Engineer: The target is a Cupin 2 conserved barrel domain-containing protein. Where does the nanobody sit on it?

Target sequence: MTSATRDEVPVALEGDGLELRVKPIGGGMSIGYLTLPRGTDMGPALKGMPGDACQCPHWGYVLKGRIRMRTAGGEETFEAGQAYYWSPGHVPVVEEDCELVEFSPTEEFEKVIDHVVSQAG

Starting nanobody: ELQLVESGGGLVQAGGSLTVSCAASGFPISSAYTGWSRQAPGKERELVAYIGFSGRKLYEDTVKGRFTISRDNAKNTLYLQMNSLKPEDTAMYYCARVGFATGDSLYWGQGTQVTVSG

In silico complex, binder last:
């Protein structure tokens, strides 16, 4: 069994005000603590992925702020106090400085990170 | 404080091998996206290889099969083993924490020069 607070999980990736703290937790899953500043739009970084969108599913909880998910079917907004499931095919757009705790399949999550990092380069 | 110190650069003949090292302090290298970038004279800096929080490795296409990234978590040290070196591999090699931002977050150390002659 394992547990972690945000501060216990080391920063894996950061830049442009974004911070990803992530570690594997077993079962092929990773826990992530994300800090996302208002105005973040992941659309440009996800261009080139299938559907120009994140294909990694996420299960999580919005700790702070507000975030909009763009999909082929429209948009939906999530805010502090909501638990969520974000199915494949989503593009995050941050409306208010946001903090999340979320759980994701490690392999699928890292494929998205590989793409995002390669687009920055 | 966060610190990355590269070493092991030098002059090597084409077809030769060289390993460069990066000693990290201030964060656990085992859990961060860290990697190597390089900058040849007059060229933009380019990401060469990185290793992620789960140990997944990625390589730029022109070095794949020739270069191997690894880390020693006990020593908090990142390595790049470079084999079958070519003159176009000549560059300043930088150890970096890989980030979302261009340039700034891919560049943390002072670099180590690798020069491939012949």
């Amino acid at each position: 069994m394992t547990s972690a607070t945000r501060d216990e999980v080391p920063v894996a990736l950061e830049g442009d005000g974004l911070e990803l703290r992530v570690k594997p937790i077993g079962g092929g899953m990773s826990i992530g603590y994300l800090t996302l500043p208002r105005g973040t739009d992941m659309g440009p970084a996800l261009k080139g992925m299938p559907g120009d969108a994140c294909q990694c599913p996420h299960w999580g909880y919005v700790l702070k702020g507000r975030i909009r998910m763009r999909t082929a079917g429209g948009e939906e907004t999530f805010e502090a106090g909501q638990a969520y499931y974000w199915s494949p095919g989503h593009v995050p757009v941050v409306e208010e400085d946001c903090e999340l705790v979320e759980f994701s399949p490690t392999e699928e999550f890292e494929k998205v990170i590989d793409h995002v990092v390669s687009q920055a380069g | 404080e966060l610190q990355l110190v590269e070493s092991g650069g030098g002059l090597v003949q084409a077809g030769g091998s060289l390993t460069v090292s990066c000693a990290a302090s201030g964060f656990p290298i085992s859990s961060a996206y860290t990697g190597w970038s390089r900058q040849a004279p007059g060229k933009e800096r380019e990401l060469v290889a990185y290793i992620g929080f789960s140990g997944r490795k990625l390589y730029e296409d022109t070095v794949k099969g020739r270069f191997t990234i690894s880390r020693d978590n006990a020593k908090n040290t990142l390595y790049l083993q470079m084999n079958s070196l070519k003159p176009e591999d000549t560059a300043m090699y930088y150890c970096a924490r890989v980030g979302f931002a261009t340039g700034d977050s891919l560049y943390w150390g002072q670099g180590t020069q690798v020069t491939v002659s012949g």

Analyst: Across the N-terminal strands and C-terminal helix. Structures and binding effects here are model predictions, not experimental findings. Numbering is sequential along each chain, with no antibody scheme. Changed residues are always the binder's, and their contact partners the target's.

Engineer: Take histidine in place of Phe53, tyrosine in place of Ser54 and alanine in place of Ser105.

Analyst: In CDR2, Phe53 nestles among Val22, Pro24 and Phe109, while Ser54 hydrogen-bonds to Glu110. Ser105 grazes Glu14. The variant ranks far worse than the start. It has no reliable pose, possibly because histidine is too polar for that patch.

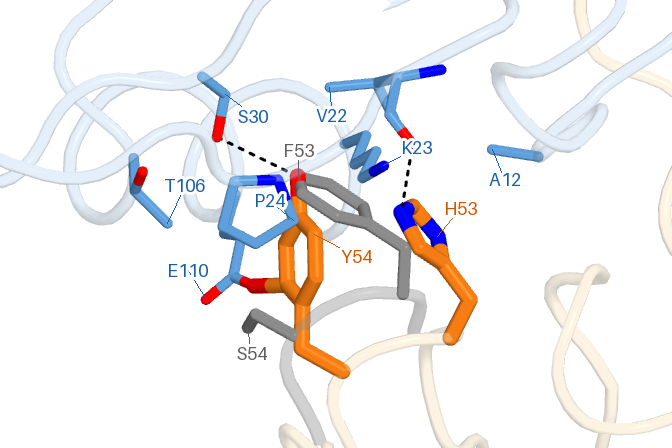
Histidine in place of Phe53 and tyrosine in place of Ser54 (old gray, new orange), near target Val22, Pro24 and Glu110 (blue). Only one of the repeated predictions is pictured each time, with dashes for its possible hydrogen bonds; the text follows the consensus of the predictions, so the two can differ.

Engineer: Asparagine in place of Leu58, histidine in place of Arg97, leucine in place of Phe100?

Analyst: Leu58 touches Asp114. In CDR3, Arg97 pairs with Glu14, and Phe100 covers Leu13, Leu18 and Val116. This scores below the start. The salt bridge and Val116 contact disappear, and either loss could contribute.

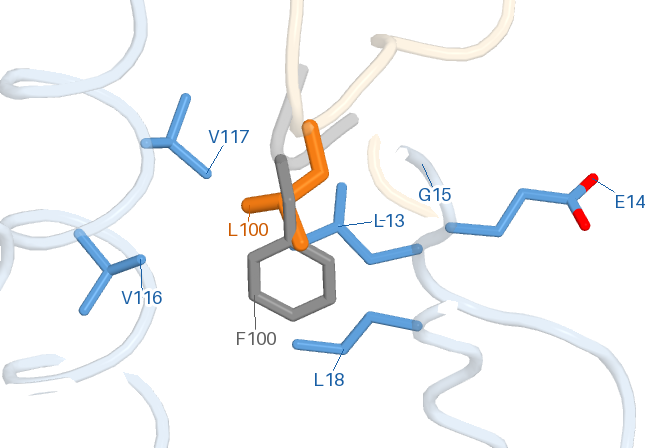
Leucine in place of Phe100, near target Leu13, Leu18 and Val116.

Engineer: Lysine in place of Gly52, phenylalanine in place of Leu58, tyrosine in place of Phe100?

Analyst: Gly52 skims Glu110; the others sit as described. The combination is computed to be unfavorable. Lysine pairs with Asp114 and tyrosine reaches Met42, but position 58 disengages and binder Tyr33 loses its Glu110 bond, perhaps outweighing those gains.

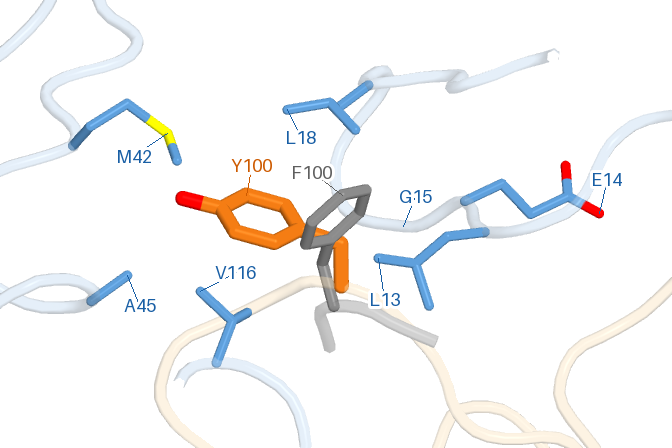
Tyrosine in place of Phe100, near target Leu18 and Met42.

Engineer: Isoleucine in place of Ser31, glutamate in place of Phe53, arginine in place of Phe100?

Analyst: Ser31, in CDR1, rests against Pro10, and both rings cover hydrophobic patches. This scores far below the start. No dependable pose emerges, plausibly because burying charges there is costly.

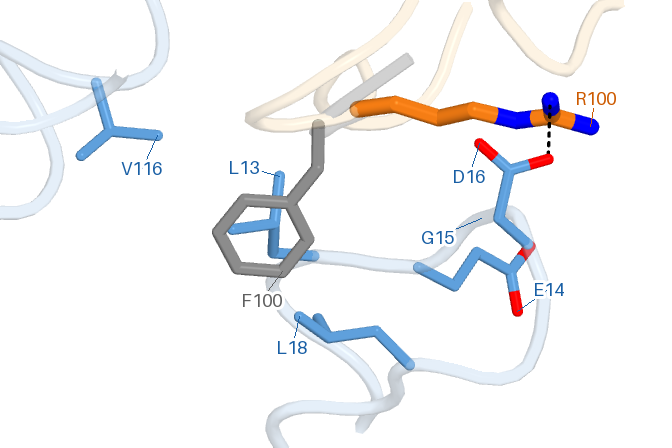
Arginine in place of Phe100, near target Leu13 and Leu18.

Engineer: Valine in place of both Phe53 and Arg56, with alanine in place of Gly99?

Analyst: Phe53 covers the Val22 patch, Arg56 pairs with Asp114, and Gly99 brushes Leu13. These changes are predicted to weaken binding greatly. The placement becomes uncertain; removing both ring and charge may be responsible.

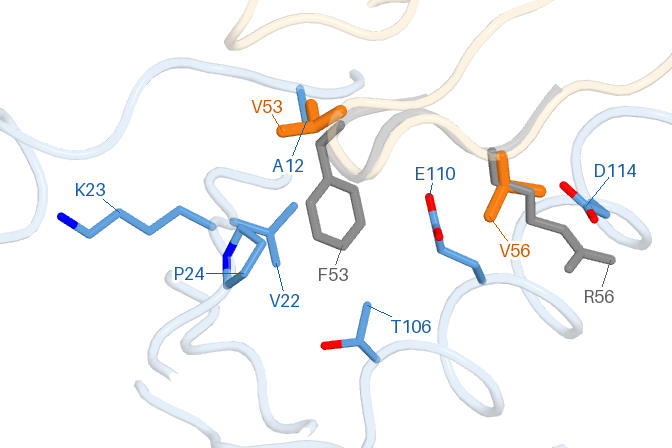
Valine in place of Phe53 and Arg56, overlaid on the earlier pose near target Val22 and Asp114.

Engineer: Aspartate in place of Ser31 and glycine in place of Ala101?

Analyst: Ser31 meets Pro10, while Ala101 hardly reaches Asp16 and Ala120. This ranks better and becomes the working design. Both positions keep their contacts, and mixed shifts elsewhere leave the gain unexplained.

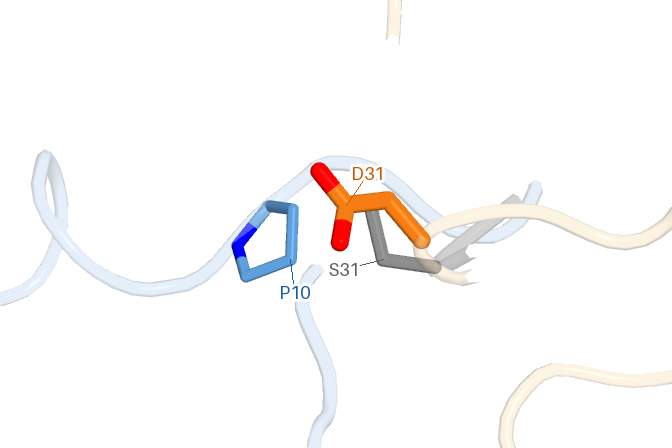
Aspartate in place of Ser31, beside target Pro10.

Engineer: Tyrosine in place of Asp31, leucine in place of Phe100, arginine in place of Ser105?

Analyst: Asp31 touches Pro10, Phe100 covers the Leu18 patch, and Ser105 is free. The variant scores about level, so the working design stays. Tyrosine adds Lys23 and Pro24, perhaps offsetting leucine's loss of Leu20 and Val116.

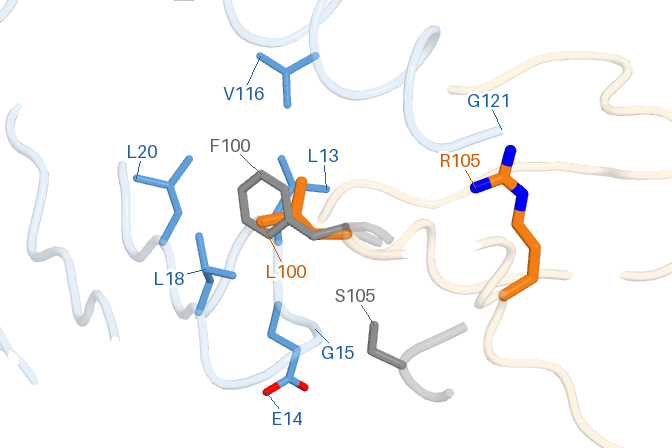
Leucine in place of Phe100 and arginine in place of Ser105, with target Glu14 and Leu18.

Engineer: Serine in place of Arg56, with leucine in place of both Phe100 and Tyr107?

Analyst: Arg56 bridges to Asp114, Phe100 covers its patch, and Tyr107 grazes Glu14. This ranks far worse. The pose is unresolved, though removing the salt bridge is a plausible cause.

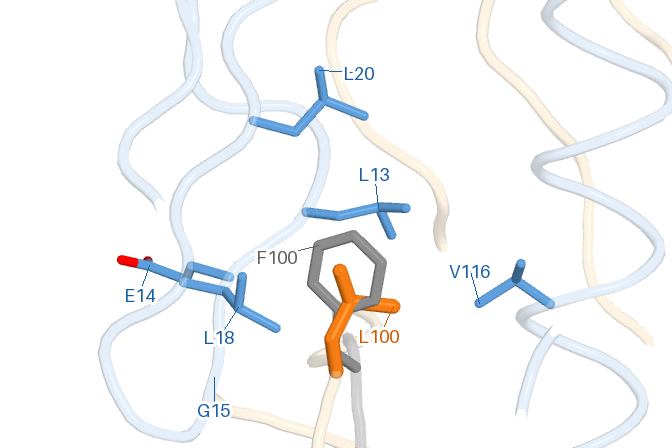
Leucine in place of Phe100, near target Leu18 and Leu20.

Engineer: Alanine in place of Ser54 and serine in place of Thr102?

Analyst: Ser54 hydrogen-bonds to Glu110, and Thr102 skims Asp16. The pair is predicted to weaken binding. Both new residues bond to those partners through the backbone, but Glu110 loses the hydroxyl bonds from binder positions 33 and 54, which may matter in this setting.

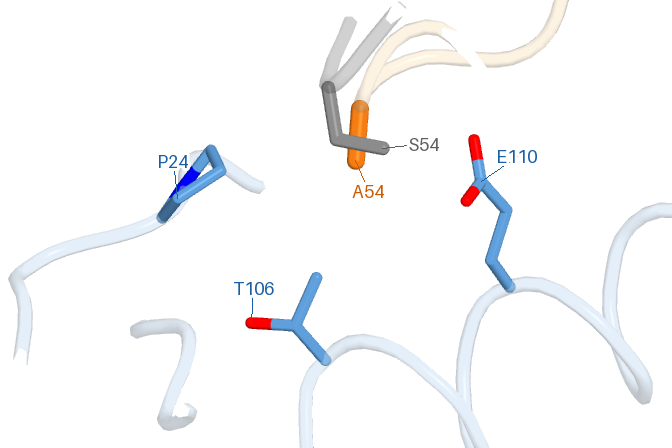
Alanine in place of Ser54, near target Thr106 and Glu110.

Engineer: Histidine in place of Asp31, glycine in place of Tyr50, methionine in place of Phe100?

Analyst: Asp31 meets Pro10 and Phe100 the Leu18 patch; Tyr50 bonds to Asp114 and leans on Val117. This scores below the working design. Histidine and methionine keep similar footing, but glycine loses contact, suggesting the missing tyrosine matters.

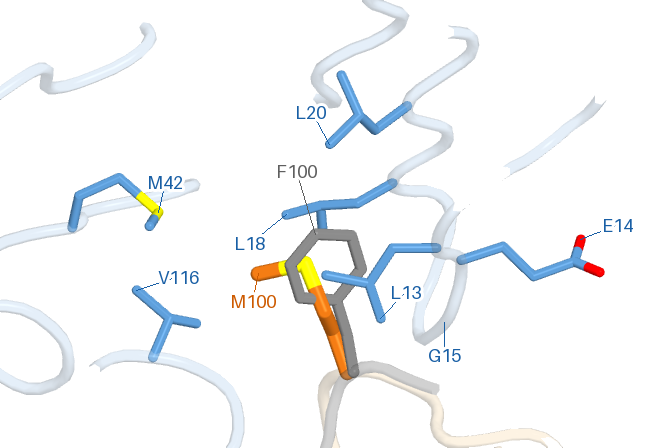
Methionine in place of Phe100, near target Leu18 and Met42.

Engineer: Lysine in place of Tyr50, asparagine in place of Ser54, isoleucine in place of Phe100?

Analyst: The originals contact Asp114, Glu110 and the Leu18 patch, respectively. The set is computed to be unfavorable. Lysine bonds to the target backbone and asparagine to Asp114, but isoleucine misses Val116. The new bonds may not repay the lost aromatic packing.

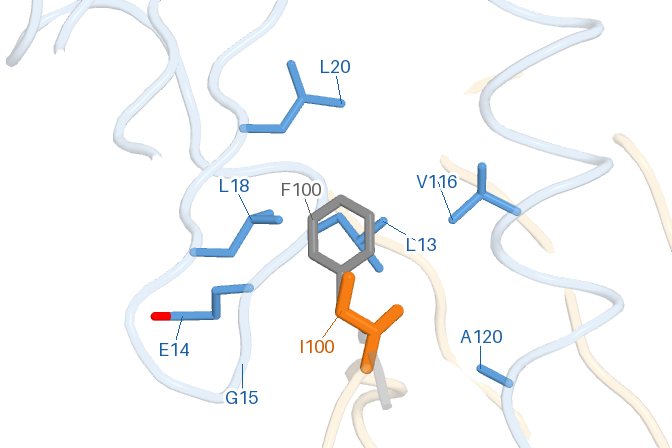
Isoleucine in place of Phe100, near target Leu13 and Val116.

Engineer: Threonine in place of Tyr33, phenylalanine in place of Val98, asparagine in place of Gly101?

Analyst: Tyr33 spans Ala12, Glu110 and Ile113, Val98 touches Leu13 and Val117, and Gly101 brushes Asp16. This ranks about the same and is not kept. Threonine still bonds to Ala12, phenylalanine retains Val117, and asparagine's bond to Asp16 may compensate for reduced packing.

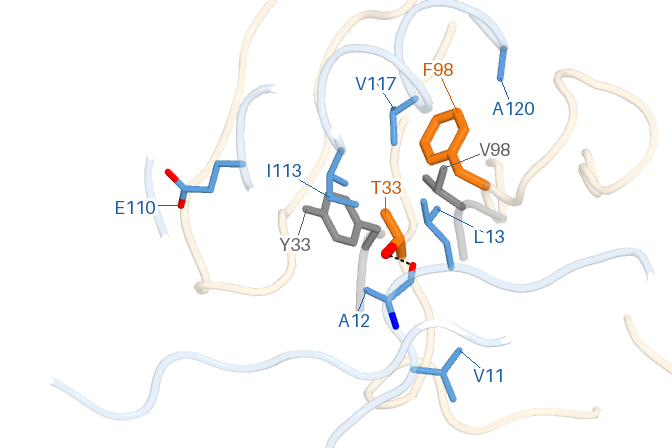
Threonine in place of Tyr33 and phenylalanine in place of Val98, near target Ala12 and Val117.

Engineer: Alanine in place of Ser54, asparagine in place of Leu58, arginine in place of Asp104?

Analyst: Ser54 bonds to Glu110, Leu58 touches Asp114, and Asp104 has no lasting partner. This is predicted to strengthen binding greatly, and all three changes carry forward. Alanine makes a backbone bond to Glu110, asparagine bonds to Asp114, and arginine reaches Ala120's backbone and Gly121. The first two changes also appear in poorer variants, which points toward arginine's new foothold, though nothing isolates it.

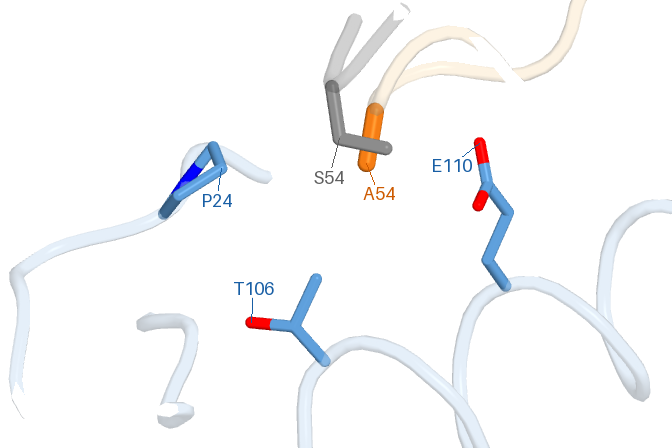
Alanine in place of Ser54, near target Pro24 and Glu110.

Engineer: Valine in place of Ala54, threonine in place of Asn58, serine in place of Thr102?

Analyst: These positions now hydrogen-bond to Glu110, Asp114 and Asp16, respectively. The variant scores far below the working design. Serine preserves its bonds, but threonine scarcely reaches Asp114, and branched valine may crowd the loop against Glu110.

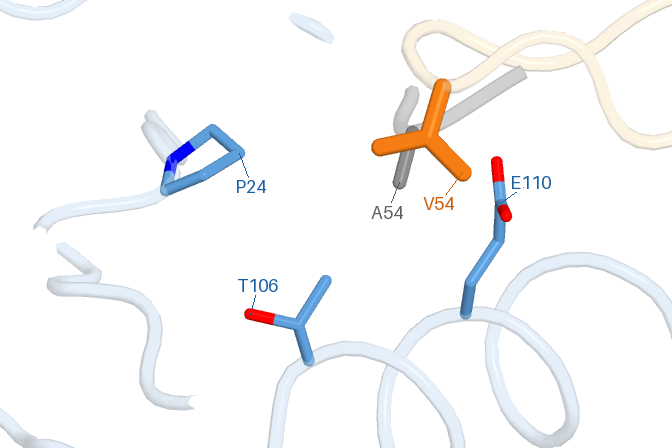
Valine in place of Ala54, near target Thr106 and Glu110.

Engineer: Leucine in place of Val98, serine in place of Thr102, tyrosine in place of Ser105?

Analyst: Val98 touches Val117, Thr102 bonds to Asp16, and Ser105 is free. This is computed to be favorable and becomes the working design. Their partners are unchanged, but binder Gly101 and Arg104 gain bonds to the backbone of Gly121 and Ser118, so CDR3 may settle better.

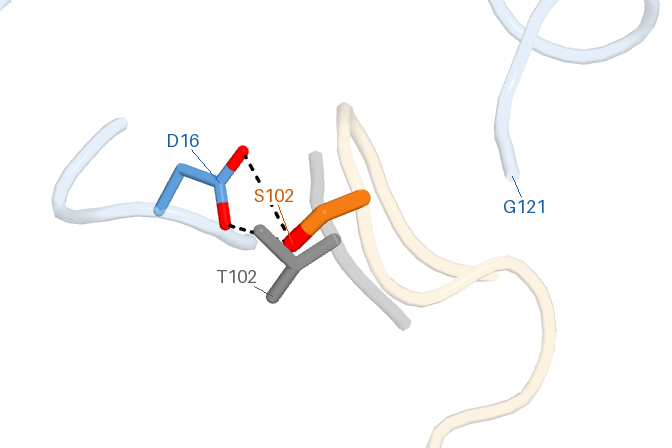
Serine in place of Thr102, near target Asp16 and Gly121.

Engineer: Histidine in place of Gly52, methionine in place of Phe53, isoleucine in place of Ala54?

Analyst: All three lie by Glu110, with Phe53 filling the Val22 patch. This ranks far worse. Methionine retains only Val22, and binder Tyr33 loses its backbone bond to Ala12; bulkier neighbors may displace the loop.

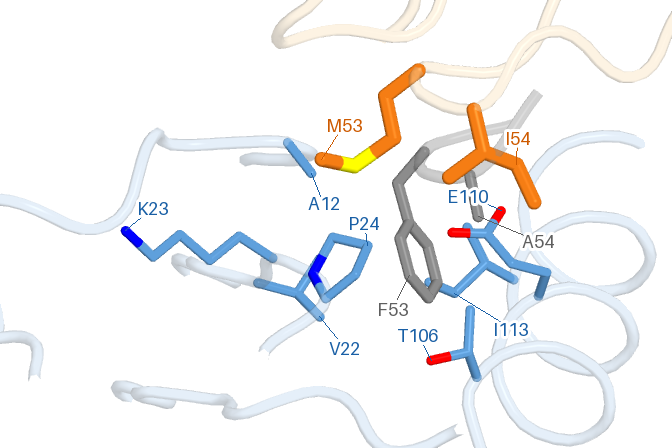
Methionine in place of Phe53 and isoleucine in place of Ala54, near target Val22 and Glu110.

Engineer: Phenylalanine in place of Asp31, arginine in place of Ala54, tyrosine in place of Ser102?

Analyst: Asp31 touches Pro10, Ala54 bonds to Glu110, and Ser102 to Asp16. The result is computed to be strongly unfavorable. Phenylalanine adds Pro24, but those bonds vanish and binder Phe53 leaves Phe109, suggesting the larger residues fit poorly.

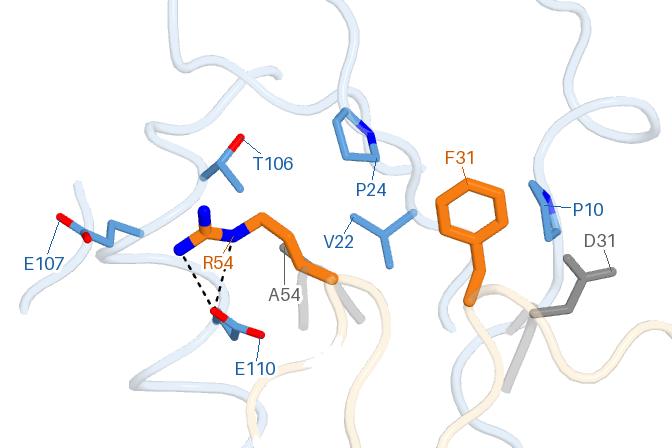
Phenylalanine in place of Asp31 and arginine in place of Ala54, near target Pro10, Pro24 and Thr106.

Engineer: Aspartate in place of Tyr50, glycine in place of Arg97, lysine in place of Arg104?

Analyst: Tyr50 lies against Asp114 and Val117, Arg97 bonds to Val11, and Arg104 to Ser118 and Ala120. This scores far below the working design. No clear pose remains; repulsion from target Asp114 and lost hydrogen bonds are possible reasons.

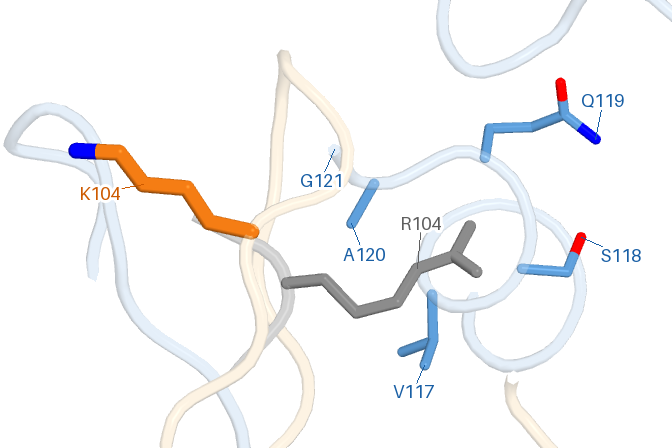
Lysine in place of Arg104, overlaid on the earlier pose near target Ser118 and Ala120.

Engineer: Asparagine in place of both Tyr50 and Ala54?

Analyst: Tyr50 covers Asp114 and Val117, while Ala54 bonds to Glu110. The pair is predicted to weaken binding sharply. Both asparagines form hydrogen bonds, but position 50 loses Val117 and position 54 presses against Thr106, suggesting lost packing and crowding.

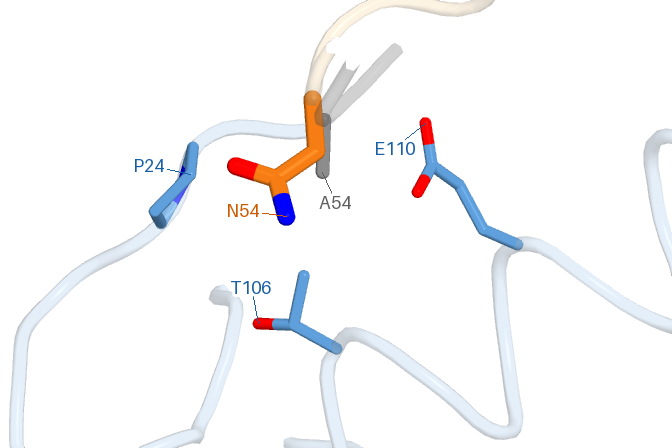
Asparagine in place of Ala54, near target Thr106 and Glu110.

Engineer: Which design ranks best overall?

Analyst: The one carrying Asp31, Ala54, Asn58, Leu98, Gly101, Ser102, Arg104 and Tyr105. It scores far above the start, with a confidently predicted interface.

Final sequence: ELQLVESGGGLVQAGGSLTVSCAASGFPISDAYTGWSRQAPGKERELVAYIGFAGRKNYEDTVKGRFTISRDNAKNTLYLQMNSLKPEDTAMYYCARLGFGSGRYLYWGQGTQVTVSG

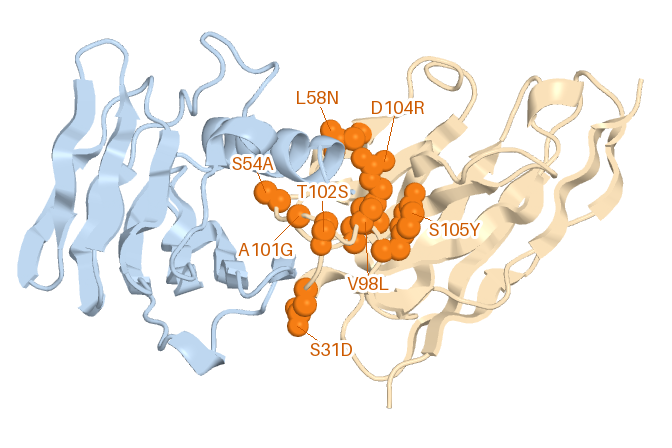
The final complex, target pale blue and binder pale orange, with changed side chains as orange spheres.

Engineer: What does this target want from a binder?

Analyst: The predictions favor aromatic packing: binder Phe53 on the Val22 patch, Phe100 on the Leu18 patch, and Tyr50 against Val117. Binder positions 33 and 100 also pair their backbones with the target strand.

Around that core, they favor polar partners: binder Tyr33, Arg56 and Asn58 for Asp114, a small hydroxyl at 102 for Asp16, and arginines at 97 and 104 for the target backbone. They disfavor bulk at 52 and 54, charge on the hydrophobic patches, and losing the rings at 50 and 53. Because the changes come in groups, each individual preference remains an inference.